A lone tryptophan sits just past a proline-rich stretch of loop in this target, a cytochrome c from Pseudomonadota. That loop, a nearby helix and a short strand make up the site faced by the strands of a 91-residue minibinder.

Target sequence: MKHLTLKVAPILALCVATAHASTPSLTAGRTLYREHCMSCHRADGRGGVHFSHSVSADLRAPGLERTYRHQDALIERAILLGRDQDDAMLNPPMPHWAGRLDRRQVRDVVAYLHTLRADRR

Starting binder: EDLDEFFDSFDFEDFEDFKDDFEKFKKELKKSKNKKKPFSGAYIKKEGGKTYIAIFYYQEKDGYIILMSFVIDPDEPGKVKEKTQKKKIKN

Structure prediction before any mutation:
């Protein structure tokens, strides 16, 4: 039969769920790393700075990536909340950066961390 | 109150340049409602082209109030000045 279902469906409103994720900035990430992380994790990310009760972690790929199961969100959580890949607390003095770095800034740092690679031969 | 006395006994020694940041840290800690989680502050000063960082790390653990403090000198990366202060929680 004729126009059985030709409702004018305003399906055009399907754009409501579009979330635009900005591309992380490696330049901003490098600057943030040097200002916030380098003193404890060194310029190349190798860590090894000794404190009384801990040693700064080696942040270099591919080890960092494997440790956090290739999930940037877990690395971001570690930076923001001080929780490792298993939700355990990272050791002092690793600060909890929430409230000092926002999520965009942390995404930029994480993007930069992926460029810090352990020595090749 | 107990926190005020605890923080007033902090010996600044190597932390002299971060006195104002320590005051900011105390204010932020007092606003924190969840004392069961560690609270930390990281403070950066840029001076003469150098970037200094101080970290204050507060926690209540095993019946103690614990403040761990760290200052990193950019001219000596990997050399850290640190202090730990702790006091038994009274009730």
């Amino acid at each position: 039969m004729k126009h059985l279902t030709l409702k004018v469906a305003p399906i055009l409103a399907l754009c409501v769920a579009t979330a635009h994720a900005s591309t992380p900035s490696l330049t901003a990430g490098r600057t943030l790393y040097r200002e916030h992380c380098m003193s404890c994790h060194r310029a190349d990310g190798r860590g090894g700075v000794h404190f009384s009760h801990s040693v700064s972690a080696d942040l270099r790929a591919p080890g960092l990536e494997r440790t956090y199961r290739h999930q940037d969100a877990l690395i971001e959580r570690a930076i923001l909340l001080g929780r490792d890949q298993d939700d355990a607390m990272l050791n002092p003095p690793m600060p909890h950066w929430a409230g000092r770095l926002d999520r965009r800034q942390v995404r930029d740092v994480v993007a930069y961390l992926h460029t810090l690679r352990a020595d090749r031969r | 109150e107990d926190l005020d006395e605890f923080f007033d006994s902090f010996d600044f020694e190597d932390f002299e340049d971060f006195k104002d940041d320590f005051e900011k840290f105390k204010k932020e800690l007092k606003k924190s409602k969840n004392k069961k989680k560690p609270f930390s502050g990281a403070y950066i000063k840029k001076e003469g082209g150098k970037t200094y960082i101080a970290i204050f790390y507060y926690q209540e653990k095993d019946g103690y109030i614990i403040l761990m403090s760290f200052v990193i000198d950019p001219d000596e990366p990997g050399k850290v000045k640190e202090k730990t202060q702790k006091k038994k929680i009274k009730n």

All structures and effects on binding described here come from computer predictions, not measurements. Each step alters the binder and is compared with the baseline, the best design up to that point.

## Step 1: positions 40 and 42

S40Y+A42V is predicted to strengthen binding. In the binder's first strand, Ser40 hydrogen-bonds to the backbone of the target's His96. Tyr40 instead lies along the target loop from Pro92 to His96 and hydrogen-bonds to the Met94 backbone, while its own backbone bonds to Arg100. Val42 keeps alanine's contacts with the target's Pro95 and Trp97 and also reaches Arg100. Fuller coverage of the loop probably helps, though the credit cannot be divided. Both changes enter the baseline.

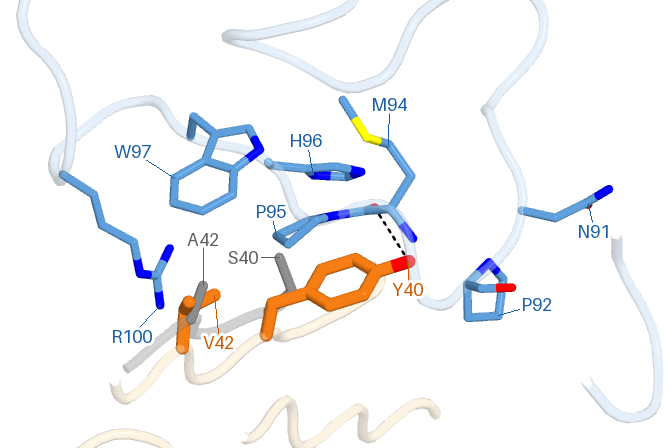
S40Y+A42V beside the target's Pro92, Met94, Pro95, His96, Trp97 and Arg100, with old side chains gray, new ones orange and target residues blue. Dashes in these pictures mark polar contacts in a single prediction; the text goes by what most predictions agree on, which may be fewer bonds.

## Step 2: position 42

V42I comes out behind in the prediction. Isoleucine touches the same target residues as valine: Pro95, Trp97 and Arg100. The contacts do not explain the loss, though the extra carbon may crowd a space already filled. Val42 stays.

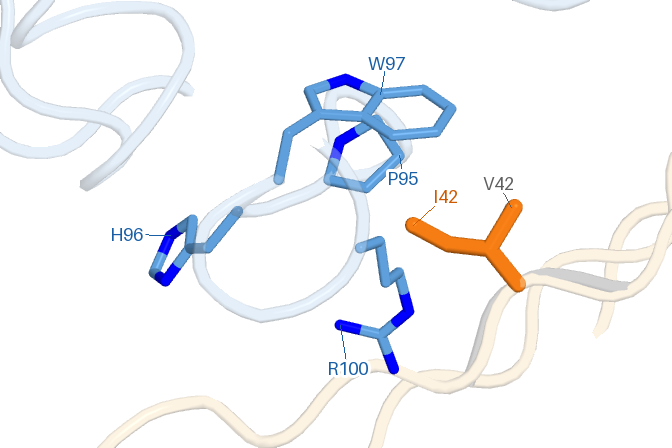
V42I with the target's Pro95, Trp97 and Arg100.

## Step 3: positions 42 and 72

V42F+I72W is predicted to weaken binding sharply. In the baseline, Val42 meets the target loop, and Ile72, in the third strand, rests on the target's helical Ser39 and Cys40. The variant cannot be placed reliably, so its contacts are unknown. Either aromatic ring could be too bulky, and neither is kept.

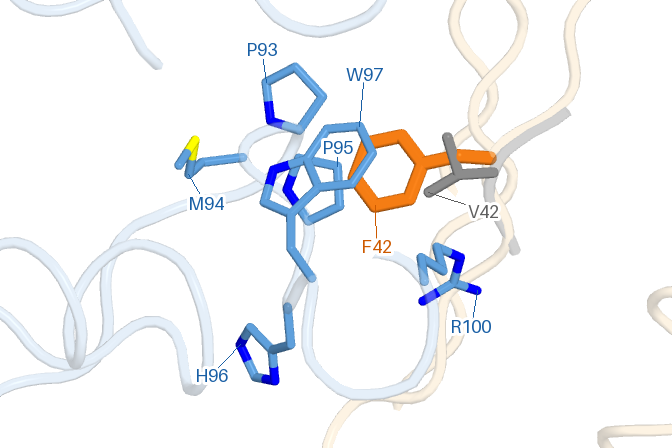
V42F, laid onto the baseline's pose, near the target's Pro95, Trp97 and Arg100.

## Step 4: positions 42 and 70

With V42I+F70W, the design falls behind in the prediction. Ile42 again matches valine's contacts. In the third strand, Trp70 retains phenylalanine's hold on the target's Phe51 and Pro93 and adds Pro92, while the binder's Met68 loses Pro92 and its Glu82 loses Phe51. Since V42I is unfavorable alone, this says little against tryptophan. The baseline stands.

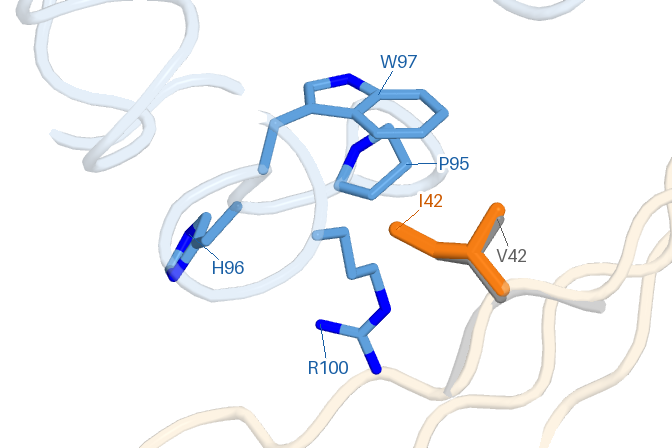
V42I beside the target's Pro95, His96, Trp97 and Arg100.

## Step 5: positions 38 and 40

Weaker binding is predicted for P38T+Y40M. The binder's loop residue Pro38 touches the target's His96, whereas threonine finds no lasting partner. Met40 still lies against the target's Met94, Pro95 and His96, but gives up Pro92, Pro93 and tyrosine's hydrogen bonds. A flexible chain may be a poor substitute for a broad ring with a hydroxyl, although the lost proline could also matter. Both changes are dropped.

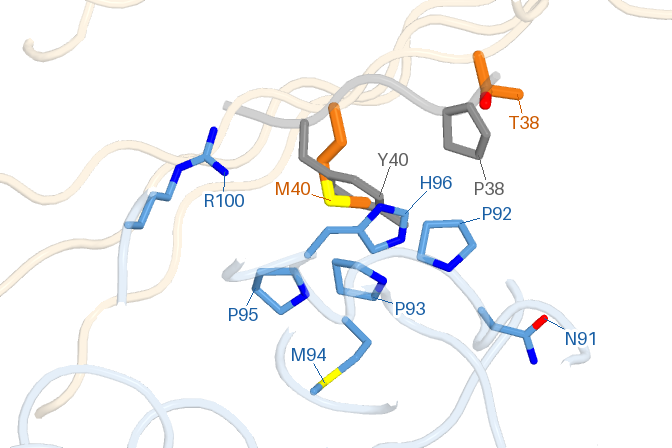
P38T+Y40M along the target loop from Asn91 to His96.

## Step 6: positions 40 and 82

Y40Q+E82M comes out far behind in the prediction. Gln40 hydrogen-bonds to the backbone of the target's His96 but covers only Pro95 and His96. In the fourth strand, Met82 preserves glutamate's packing on the target's Phe51 and Ser52, yet cannot reproduce its hydrogen bonds to the Ser52 side chain and backbone. Either loss could be costly, and the baseline remains.

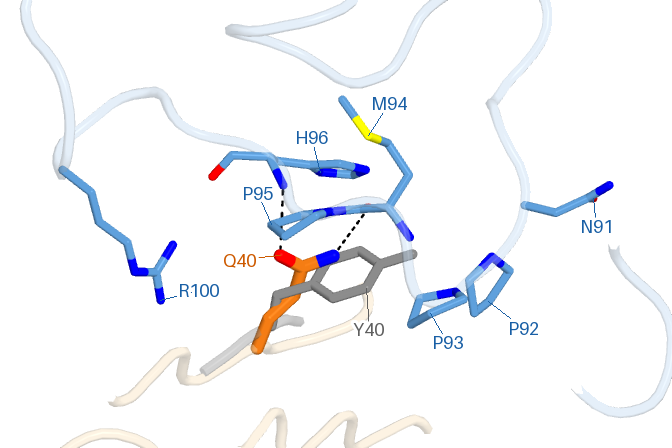
Y40Q with the target's Pro92, Met94, Pro95 and His96.

## Step 7: positions 44 and 46

I44H+K46L finishes about level in the prediction. In the first strand, Ile44 packs against the target's His36, and Lys46 forms a salt bridge with its Glu35. His44 only grazes these helix residues, and Leu46 makes no steady contact. Losing so much at no clear cost suggests that this edge contributes little. The pair is not adopted.

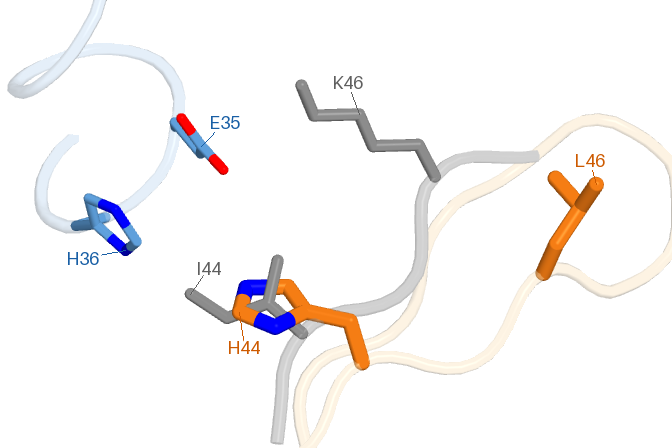
I44H+K46L opposite the target's Glu35 and His36.

## Step 8: positions 44 and 55

The prediction puts I44V+I55M far behind. Valine shortens the side chain facing the target's His36, while methionine replaces a branched second-strand residue lying on its Pro93 and Pro95. No dependable pose emerges. The tolerance at position 44 in step 7 casts suspicion on Met55, but does not isolate it. Both isoleucines stay.

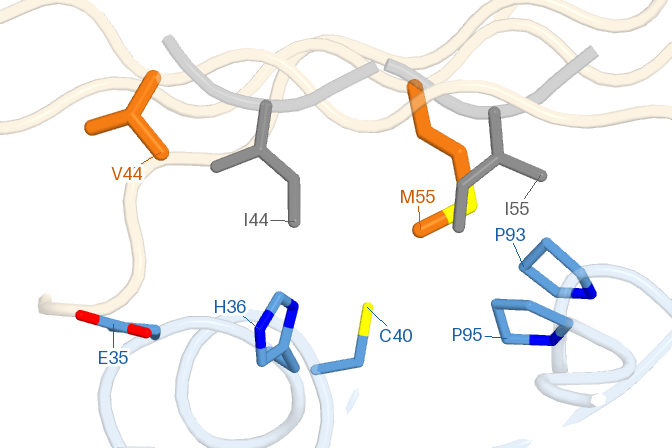
I44V+I55M near the target's His36, Pro93 and Pro95.

## Step 9: positions 37 and 41

K37P+G41I is predicted to weaken binding greatly. The binder's Lys37, in a loop, has no steady target contact, and its Gly41 merely brushes the target's Arg100. The variant's placement is uncertain. Proline could constrain the loop, or isoleucine could demand room between Tyr40 and Val42 that glycine does not need. Neither is retained.

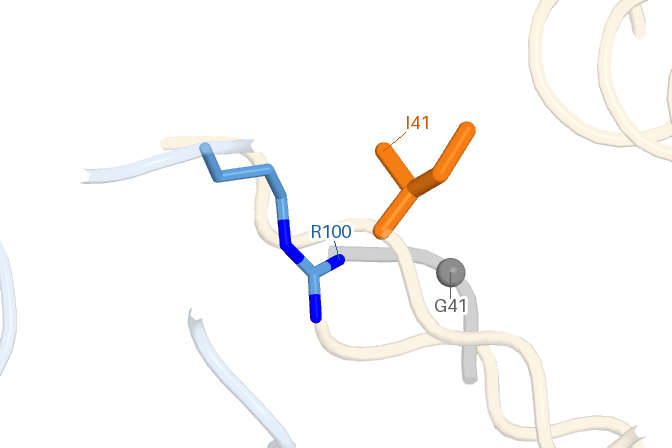
G41I beside the target's Arg100.

## Step 10: positions 40 and 77

Y40E+P77W trails by a wide margin in the prediction. Glu40 gains a salt bridge with the target's Arg100 and hydrogen bonds to His96, but abandons Pro92, Pro93 and Met94. The binder's Tyr57 picks up Pro93 and Met94, while its Ile55 loses Pro95. In a binder loop, Trp77 packs on the target's Ser39, Arg42 and Val49, which proline only skims. These new contacts apparently do not make up for the tyrosine, though Trp77 may carry its own cost. The baseline holds.

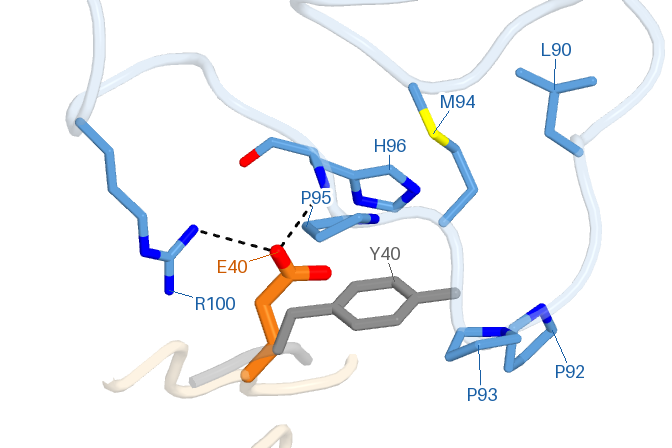
Y40E with the target's Pro92, Met94, Pro95, His96 and Arg100.

## Step 11: positions 38 and 57

Much weaker binding is predicted for P38F+Y57H. The baseline sets Pro38 against the target's His96 and second-strand Tyr57 against its Pro92. The variant has no trustworthy pose to inspect. Phenylalanine may disturb the binder loop, or the smaller, more polar histidine may cover Pro92 poorly. Both are discarded.

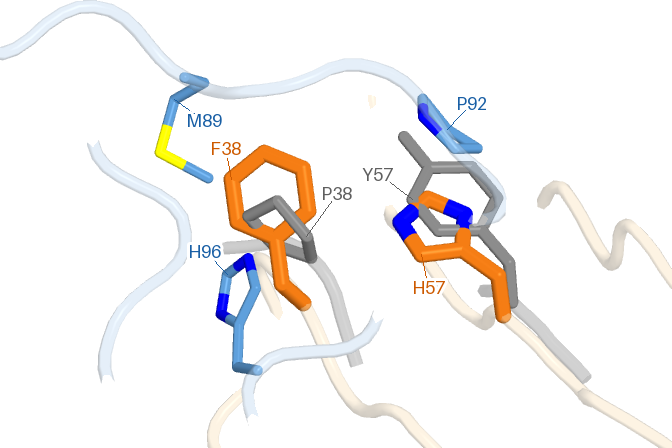
P38F+Y57H near the target's Met89, Pro92 and His96.

## Step 12: positions 57 and 77

Y57R+P77V also lands far behind in the prediction. It replaces the ring on the target's Pro92 and a loop proline that scarcely meets the target, and the resulting complex is unresolved. Aromatic rings stack well on proline, so losing Tyr57 could explain both this step and the previous one, although it never changes alone. The baseline is unchanged.

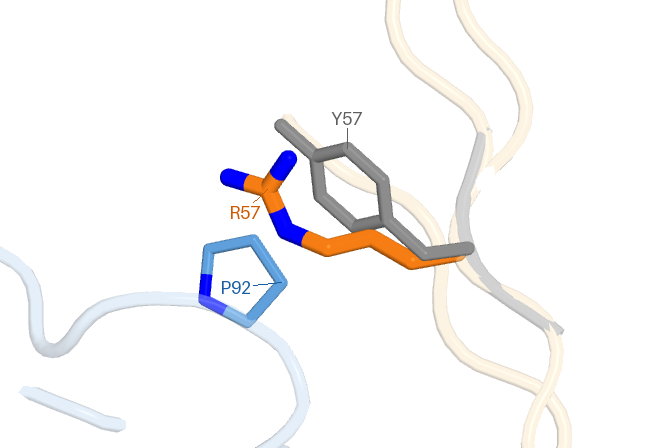
Y57R, laid onto the baseline's pose, beside the target's Pro92.

## Step 13: positions 43 and 70

Y43Q+F70W comes out ahead in the prediction. Neither tyrosine nor glutamine at first-strand position 43 holds a steady target contact. Trp70 spans the target's Phe51, Pro92 and Pro93, again at the expense of the Met68 contact with Pro92 and the Glu82 contact with Phe51. Its larger ring plausibly suits this nonpolar patch, and Ile42 may have masked that in step 4, but an indirect effect of Gln43 remains possible. Both join the baseline.

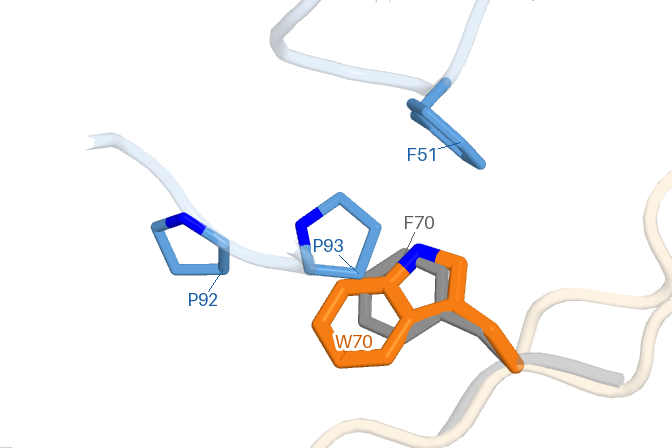
F70W against the target's Phe51, Pro92 and Pro93.

## Step 14: positions 40 and 42

For Y40R+V42T, the prediction is a steep loss of binding. Arg40 hydrogen-bonds to the target's His96 and Met94 backbone but no longer packs on Pro93, Met94 or Pro95. Thr42, similar to valine in shape but polar, loses the target's Trp97. Thinner nonpolar coverage is a likely cause, and a positive charge near the target's Arg100 may add to it. Tyr40 and Val42 remain.

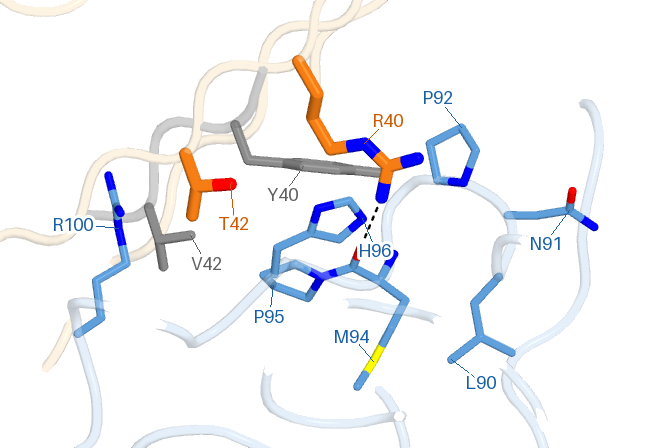
Y40R+V42T with the target's Pro92, Met94, Pro95, His96, Trp97 and Arg100.

## Step 15: position 82

E82R alone is predicted to weaken binding severely. Glu82 accepts hydrogen bonds from the side chain and backbone of the target's Ser52, whereas arginine is longer, positive and a hydrogen-bond donor. The variant finds no reliable placement. Together with step 6, this suggests that an acceptor matters here, and glutamate stays.

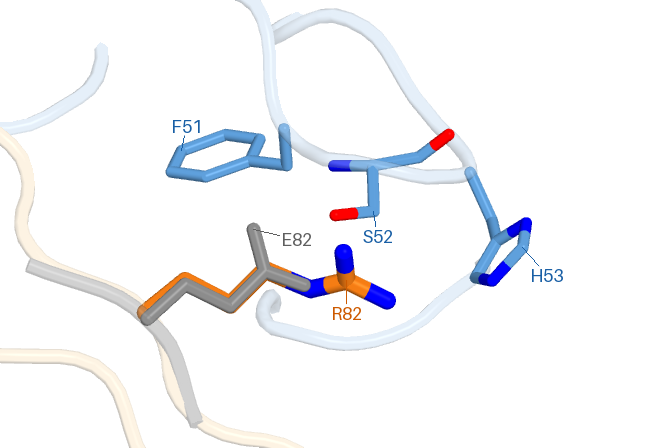
E82R, laid onto the baseline's pose, near the target's Phe51, Ser52 and His53.

## Step 16: position 72

Stronger binding is predicted for I72N. Isoleucine packs on the target's Ser39 and Cys40; asparagine gives up Cys40 but hydrogen-bonds to Ser39. Nearby, the binder's Gly78 gains a backbone-to-backbone hydrogen bond with Ser39 and its Pro77 settles on the target's Met38, although Ile55 loses Pro93. A compact polar side chain seems to let the binder loop fit against the helix. Asn72 enters the baseline.

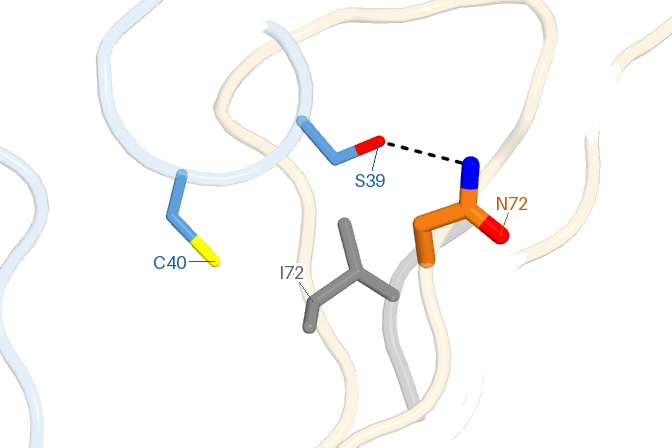
I72N beside the target's Ser39 and Cys40.

## Step 17: position 42

Tried on the updated baseline, V42I again comes out behind in the prediction. Its target partners are still Pro95, Trp97 and Arg100, so the contacts offer no explanation. The repeat supports a preference for valine, which is kept.

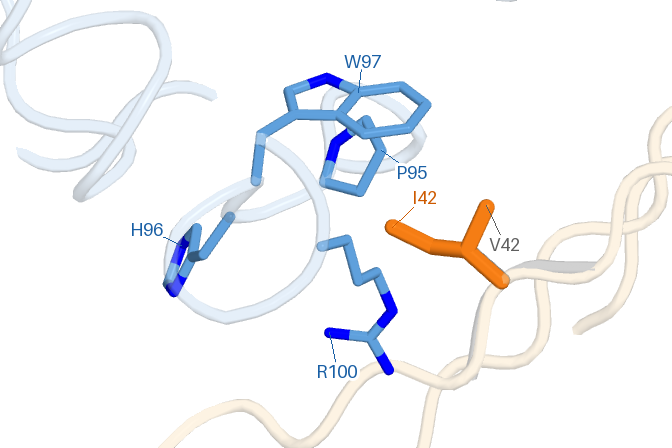
V42I next to the target's Pro95, Trp97 and Arg100.

## Step 18: positions 42 and 72

V42I+N72K is predicted to weaken binding drastically. Ile42 adds bulk at the target loop, lysine replaces the asparagine bonded to the target's Ser39, and no convincing pose results. The loss exceeds that from V42I alone, suggesting that a long, charged side chain fits poorly at position 72. Neither change is kept.

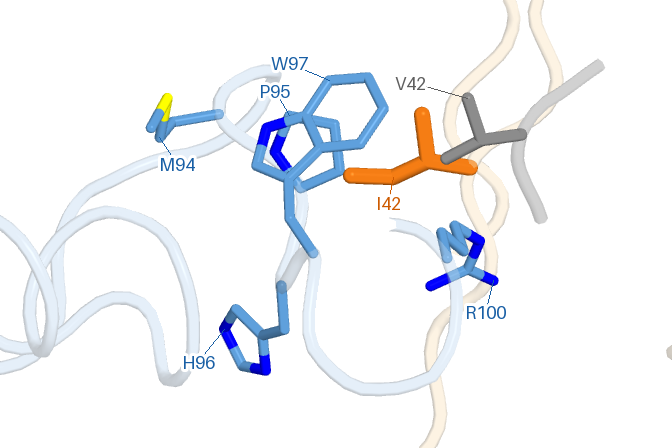
V42I, laid onto the baseline's pose, with the target's Met94, Pro95, Trp97 and Arg100.

## What this target wants

The best design is the one from step 16, carrying S40Y+A42V+Y43Q+F70W+I72N. It comes out far ahead of the start in the prediction, with a confidently modelled interface.

Final binder: EDLDEFFDSFDFEDFEDFKDDFEKFKKELKKSKNKKKPFYGVQIKKEGGKTYIAIFYYQEKDGYIILMSWVNDPDEPGKVKEKTQKKKIKN

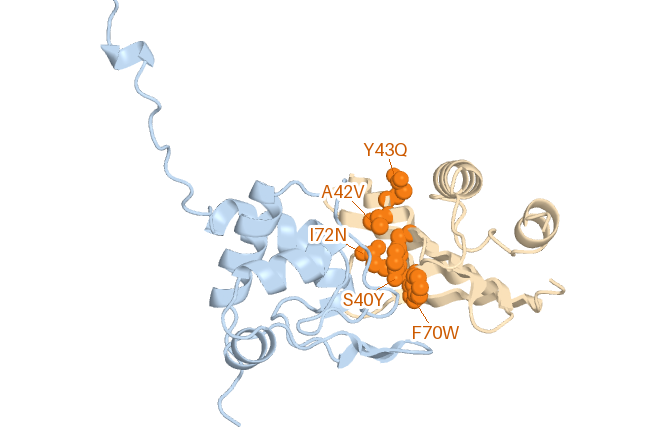
The final complex, with the target pale blue, the binder pale orange and side chains that differ from the start as orange spheres.

The predictions favor broad, largely nonpolar coverage of the target loop from Pro92 to Trp97. The binder supplies it with Tyr40, which also hydrogen-bonds to the Met94 backbone, a compact Val42 on Pro95 and Trp97, Ile55 on Pro95, Tyr57 on Pro92 and a large ring at position 70 reaching across to Phe51. Much of this evidence comes from paired changes, so individual contributions are uncertain.

Around that patch, the predictions favor well-matched polar groups: the binder's Asn72 for the target's Ser39, and its Glu82 for Ser52. Binder positions 44 and 46 appear less demanding. They disfavor isoleucine at 42 and arginine at 82 and, less directly, replacing the tyrosines at 40 and 57 or putting long or bulky side chains at 41, 42 and 72.